Side chains at the interface of a nanobody and a glutaredoxin-like domain

The starting design is a nanobody that rests all three of its binding loops (CDRs), and part of its framework, against a glutaredoxin-like domain (DUF836) from Psychrobacter. Nothing here has been measured: the structures and all effects on binding are a model's predictions.

Target sequence: MTDITTTRQLIMQQAQLKLDSDNAEKTWFLLGTVGCHLCDEAENTLRLFSSVTATAIEKVDIADFDEDFMMQFATIIPVVLTPTQQINHPFSVVDLMAWQ

Starting nanobody: QWQLVESGGGLVQAGGSLRLSCTASGFTISDYNMGWYRQTAGNEREWVAFIIISGIAFYADSVKGRFTISRDNAKNTVYLQMNSLKPEDTAVYYCAAGEPGKPMTTNYNIDYWGQGTPVTVSS

Backbone model:
């Protein structure tokens, strides 16, 4: 039920990111967890996208969050949260370019 | 026709261990995200653990470090190993299967539920 703005705020607070940074509000988050091979593949895709677009990217381990957050994302990771969109696996660099 | 059948519940002393089993028929568990939930009288079912299709496990804070979820695809069975049991773990335990790509919240996206197996942990 949580919208993207609220979810992004929880991530920034929980990950101890600086909330007053201009880049924090433009950062794309990759939601996943340790040992997730699809998440590793998604990270490679997102890093390639970042190398072309200079988009700031931050990995988020959902196991660091409370039960409600884990229940929301555990069965659908990897997930990309842009400032305005949730992009679920599968996605390609071309898919990511459409959302910049 | 689908079915999930839990077994392995019973009465155990605090500090003890139990292993719950959940065997599926009518569908293949490796195609689903699998979970364990538990319920005490007068309360909503609470999440205990997930094992997702890739094999990664997630746990509720109250059981982390004490419980281990696993699966054996050849036997079409999911397990919950419960160690260091506390009286607070007393509940009816339910196995659940959810479609991949959907969140497994307590009220949505659970395709199959087991009948439940009661666990009592005496003090």

Numbering runs sequentially along each chain, not by an antibody scheme, and every substitution is in the nanobody.

The target's loop residue T75 is surrounded by the nanobody's N33, F50, I52 and M104, and hydrogen bonds to its backbone at K102. In CDR2, F58 lies against target T33, I62 and A74, while I56 covers target T33, G35 and C36. Framework W47 leans on the target helix bearing E67, M70 and M71. This design is the initial parent sequence, which a variant replaces only by outperforming it.

The first variant combines N33->D in CDR1 with G101->E in CDR3, and predicted binding is reduced. In the parent, N33 touches target T75, and G101 grazes target T75 and I76. Two acidic groups may be costly beside these uncharged residues, though the variant has no reliable modelled placement to confirm it.

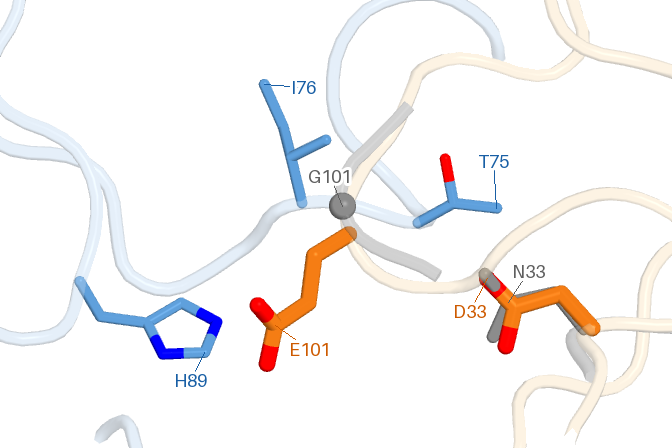
G101->E and N33->D near target T75, I76 and H89, with old side chains gray, new ones orange and target residues blue. These views use one predicted model apiece and draw its polar contacts as dashes; the text counts only contacts that most of the models share.

With F58->G in CDR2 and M104->I in CDR3, predicted binding is sharply reduced. Glycine removes the ring that spans target T33, I62 and A74, while isoleucine puts a stiffer, branched group where methionine meets target T75. Lost nonpolar packing is a plausible cause, but the new contacts are uncertain.

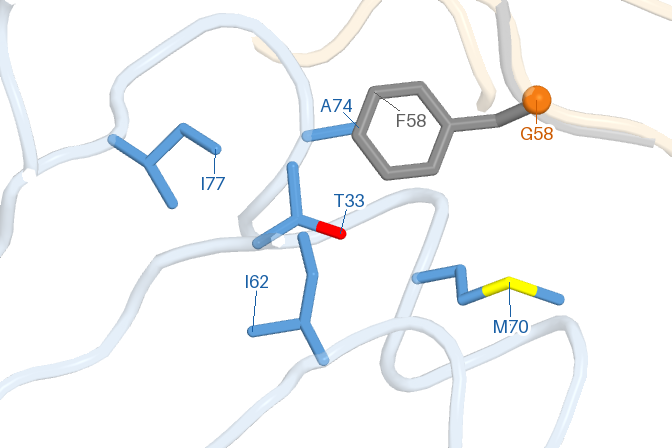
F58->G overlaid on the parent's pose, beside target T33, I62 and A74.

Pairing F58->D with T105->R in CDR3 greatly reduces predicted binding. Aspartate brings a charge to the ring's largely nonpolar patch, and arginine adds bulk where threonine only brushes target M71. The model cannot settle on a complex, so the cost of burying charge is an inference.

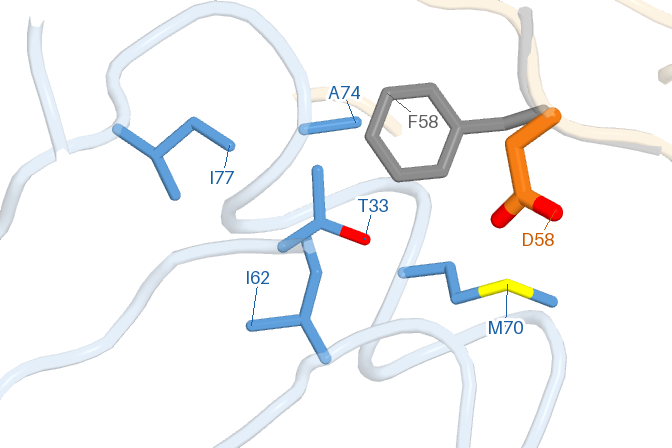
F58->D overlaid on the parent's pose, near target I62, M70 and A74.

F50->Y and F58->L, both in CDR2, leave predicted binding much reduced. F50 sits against target M71, A74 and T75, where an added hydroxyl might lack room or a partner. Leucine keeps position 58 oily but gives up its flat face. No dependable structure emerges to tell these possibilities apart.

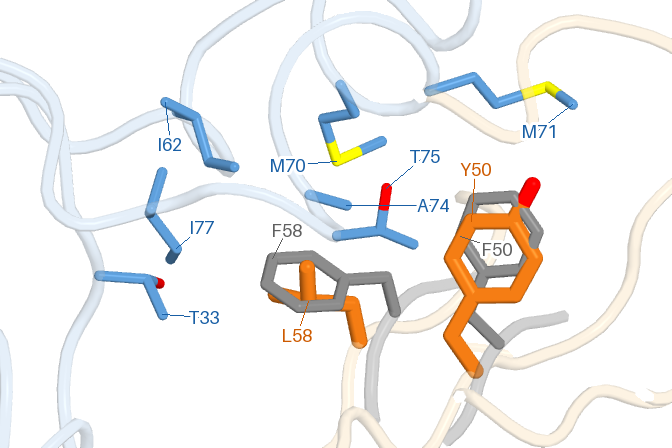
F58->L and F50->Y with target I62, M71, A74 and T75.

Next come N33->I and, in CDR2, I52->V, which strongly reduce predicted binding. Both original side chains touch target T75. One loses its polar amide and the other a carbon, which could spoil the fit around that threonine, although how this variant would sit is unclear.

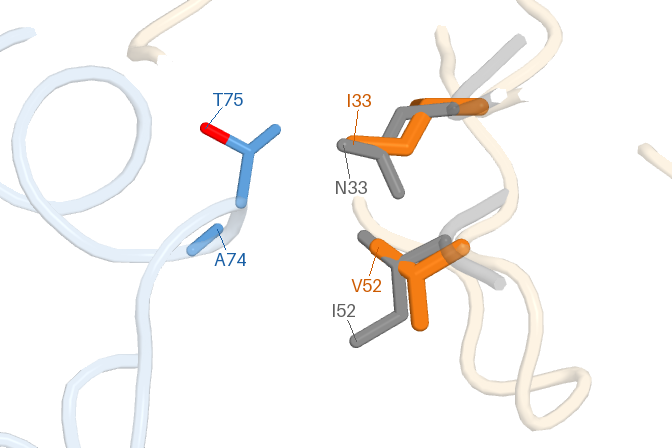
I52->V and N33->I beside target A74 and T75.

For N33->S with F58->Y, predicted binding is greatly reduced. Serine has less reach toward target T75, and tyrosine adds a hydroxyl to the ring lying against target I62 and A74. Though chemically conservative, the pair leaves the model without a convincing arrangement, and either change could be responsible.

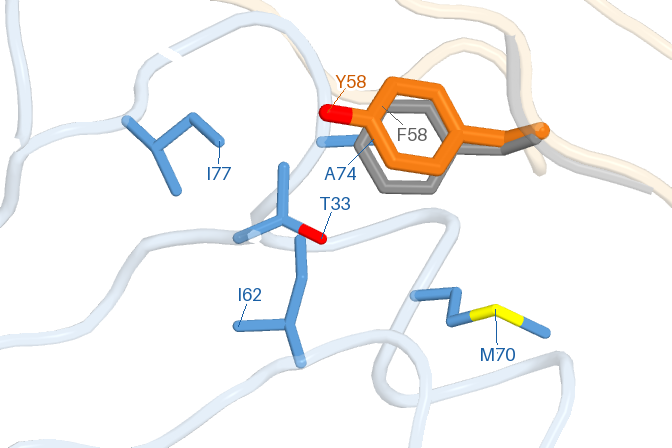
F58->Y superimposed on the parent's pose, among target T33, I62 and A74.

The variant carrying F50->R and, in CDR3, P103->S shows a large reduction in predicted binding. A charged chain replaces the ring beside target M71 and A74, while serine replaces the rigid proline resting on target Q72 and I76. Poorer packing or a looser loop could explain it, but the new geometry is unresolved.

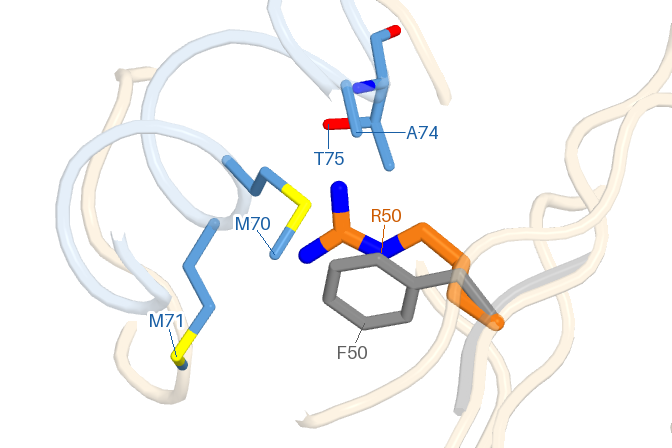
F50->R overlaid on the parent's pose, next to target M71, A74 and T75.

When I52->T accompanies T106->D in CDR3, predicted binding is steeply reduced. Threonine offers target T75 less nonpolar surface than isoleucine, and aspartate puts a charge where T106 skims target M71. The added polarity may be unwelcome, though the variant cannot be placed with confidence.

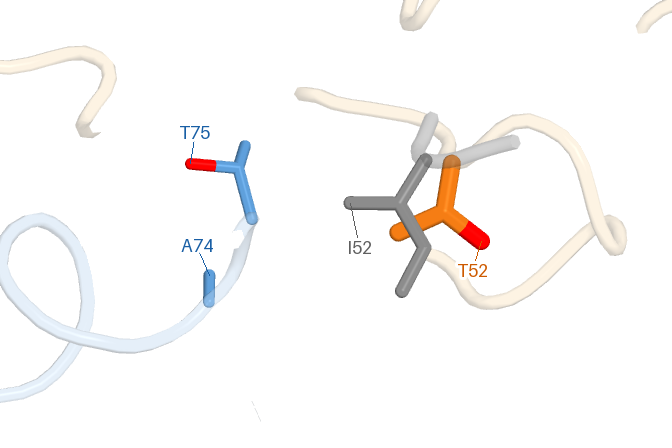
I52->T beside target A74 and T75.

I56->N and F58->M together reduce predicted binding. Asparagine makes the side chain over target T33, G35 and C36 polar. Methionine remains hydrophobic, but a flexible chain may stand in poorly for the ring against target I62. Neither new residue has trustworthy contacts to inspect.

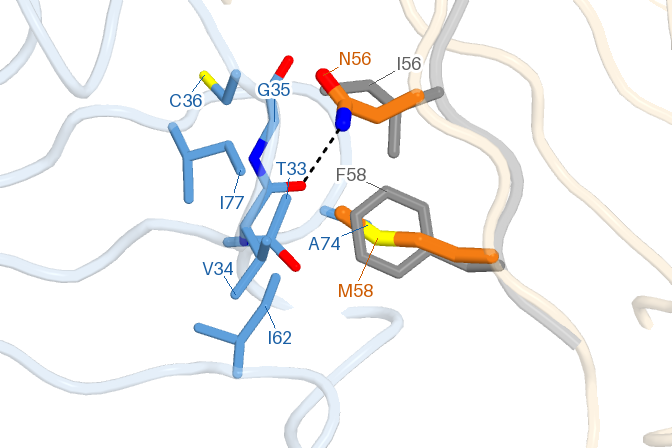
F58->M and I56->N with target T33, G35, C36 and I62.

Combining I56->L with G101->F gives reduced predicted binding. Leucine moves the branch point of the side chain facing target G35 and C36, while phenylalanine adds a ring close to target T75 and I76. A shape mismatch is plausible, but the binding orientation is uncertain.

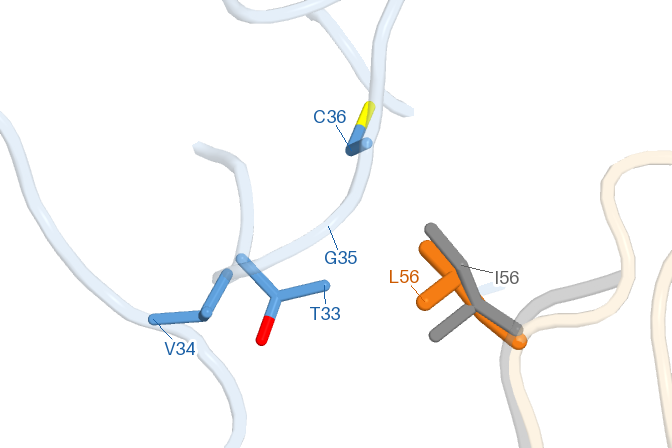
I56->L against target T33, V34, G35 and C36.

With I56->V and, in CDR3, P100->Q, predicted binding is greatly improved. Valine keeps the contacts with target T33 and G35 and gives up C36. Whereas P100 has no steady partner, Q100 hydrogen bonds to the backbone of target I77, and nanobody T105 now settles against target M71. Glutamine's long, neutral, polar side chain suits an exposed loop backbone, making that bond an attractive explanation, although the two substitutions cannot be separated. Both enter the parent sequence.

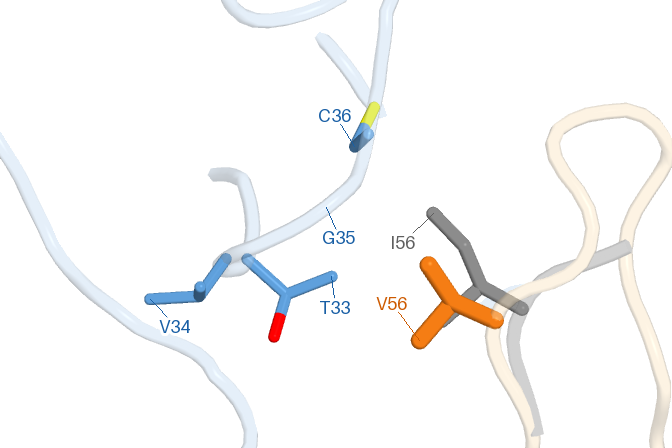
I56->V against target T33, V34, G35 and C36.

On this new parent, F58->I and neighbouring Y59->M sharply reduce predicted binding. F58 here touches target T33, I62, M70 and A74, while Y59 only grazes target M70. The variant's own contacts are undetermined, but every variant that replaces F58 has fared worse, which points toward the lost ring.

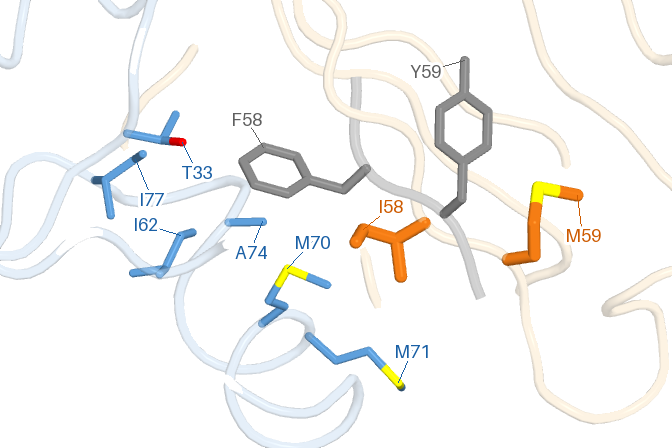
F58->I and Y59->M near target T33, I62, M70 and A74.

P103->H and N109->D, both in CDR3, improve predicted binding. Histidine retains proline's contact with target I76, and also lies against target Q72 and hydrogen bonds to its backbone, something proline's side chain cannot do. Elsewhere, nanobody S54 gains a hydrogen bond to the backbone of target H37, Q100 reaches target L38, and I52 loses touch with target T75. Position 109 has no steady contact before or after, so histidine seems the likelier contributor, though an indirect effect of aspartate remains possible. Both are carried into the parent sequence.

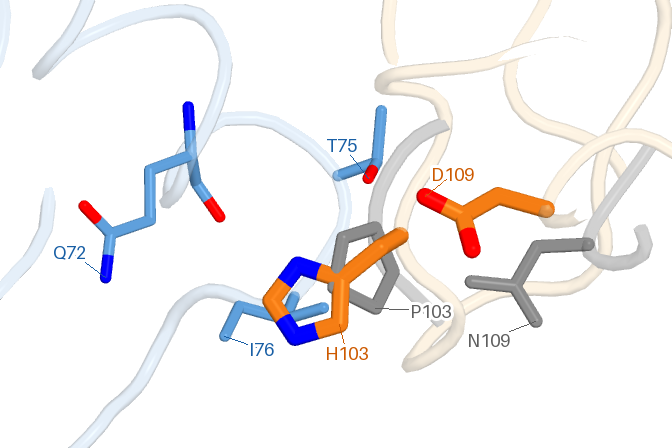
P103->H and N109->D, with target Q72, T75 and I76.

Introducing S54->Y in CDR2 along with Q100->Y leaves predicted binding greatly reduced. Y54 spreads over target C36, H37 and L38 but loses serine's bond to the H37 backbone. Y100 still touches target L38 and bonds to the backbone of target I77, and it adds target H89; nanobody I52 also regains target T75. More contact is evidently not enough. The lost hydrogen bond may matter, but the contacts do not fully explain so large a drop.

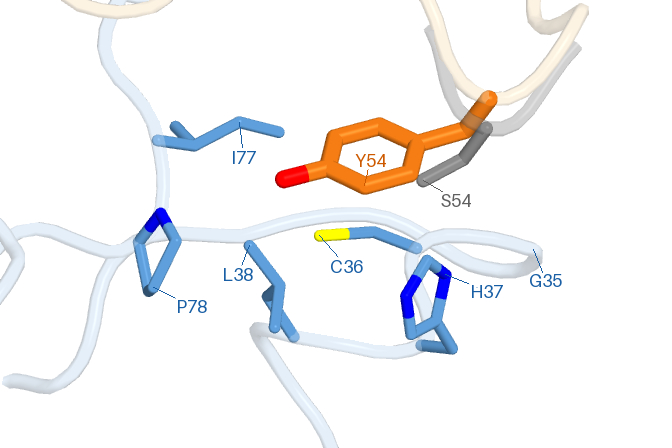
S54->Y beside target C36, H37 and L38.

For S54->L with G101->M, predicted binding is strongly reduced. Leucine has no hydroxyl to offer the backbone of target H37. In the parent, G101 makes a backbone-to-backbone hydrogen bond with target T75, a close approach that may depend on glycine's small size and flexibility. Both explanations are tentative without a credible model of this complex.

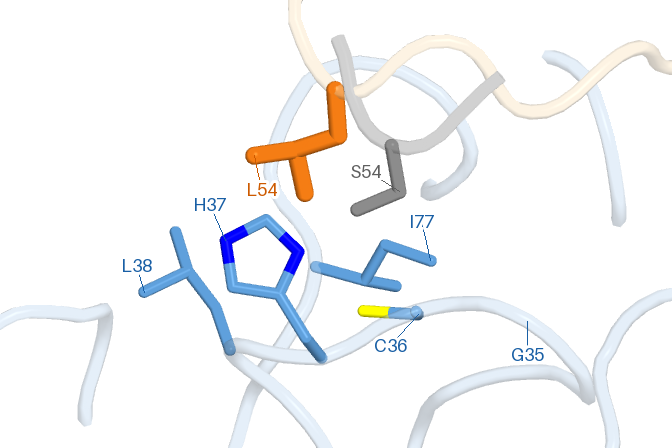
S54->L near target G35, C36, H37 and L38.

Q100->P and H103->P restore the original prolines, and predicted binding is reduced. Position 100 lets go of target L38 and I77, while position 103 keeps target I76 but loses Q72. Nanobody S54 also loses its bond to target H37, and new contacts from I52 to target T75 and I77 apparently do not compensate. Since V56 and D109 stay in place, at least one of Q100 and H103 contributes to the parent's predicted binding.

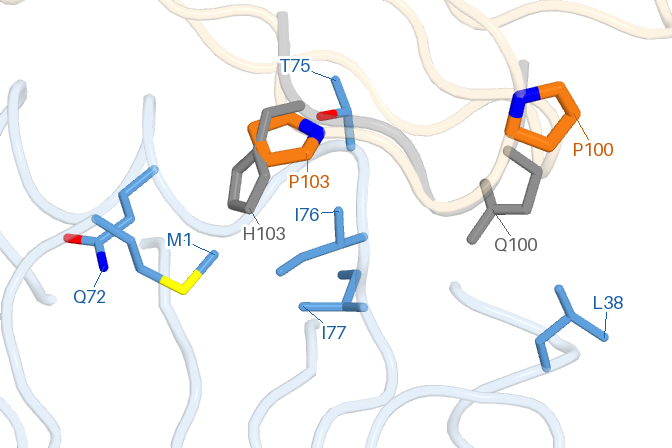
H103->P and Q100->P with target L38, Q72, I76 and I77.

The best design overall carries I56->V, P100->Q, P103->H and N109->D. Its predicted binding is greatly improved over the start, and its interface is modelled with confidence.

Final nanobody: QWQLVESGGGLVQAGGSLRLSCTASGFTISDYNMGWYRQTAGNEREWVAFIIISGVAFYADSVKGRFTISRDNAKNTVYLQMNSLKPEDTAVYYCAAGEQGKHMTTNYDIDYWGQGTPVTVSS

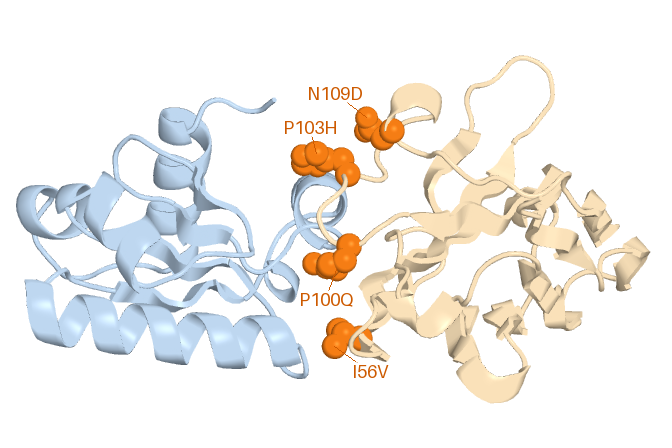
The whole final complex, with the target pale blue, the nanobody pale orange and side chains that differ from the start as orange spheres.

Because substitutions always come in pairs here, preferences at single positions are inferences. The predictions favor a hydrophobic core: nanobody F58 against target T33, I62, M70 and A74, and F50 against target M71, A74 and T75, flanked by a compact V56 and the untested W47. Around target T75, they favor keeping the nanobody's N33, I52 and M104, with glycine at 101.

Beyond that core, the predictions favor side chains able to hydrogen bond to the target's backbone: S54 to target H37, Q100 to target I77 and H103 to target Q72. They argue against replacing either phenylalanine, even with tyrosine, against adding charge to the nonpolar patch, and against bulk at nanobody positions 54 and 101.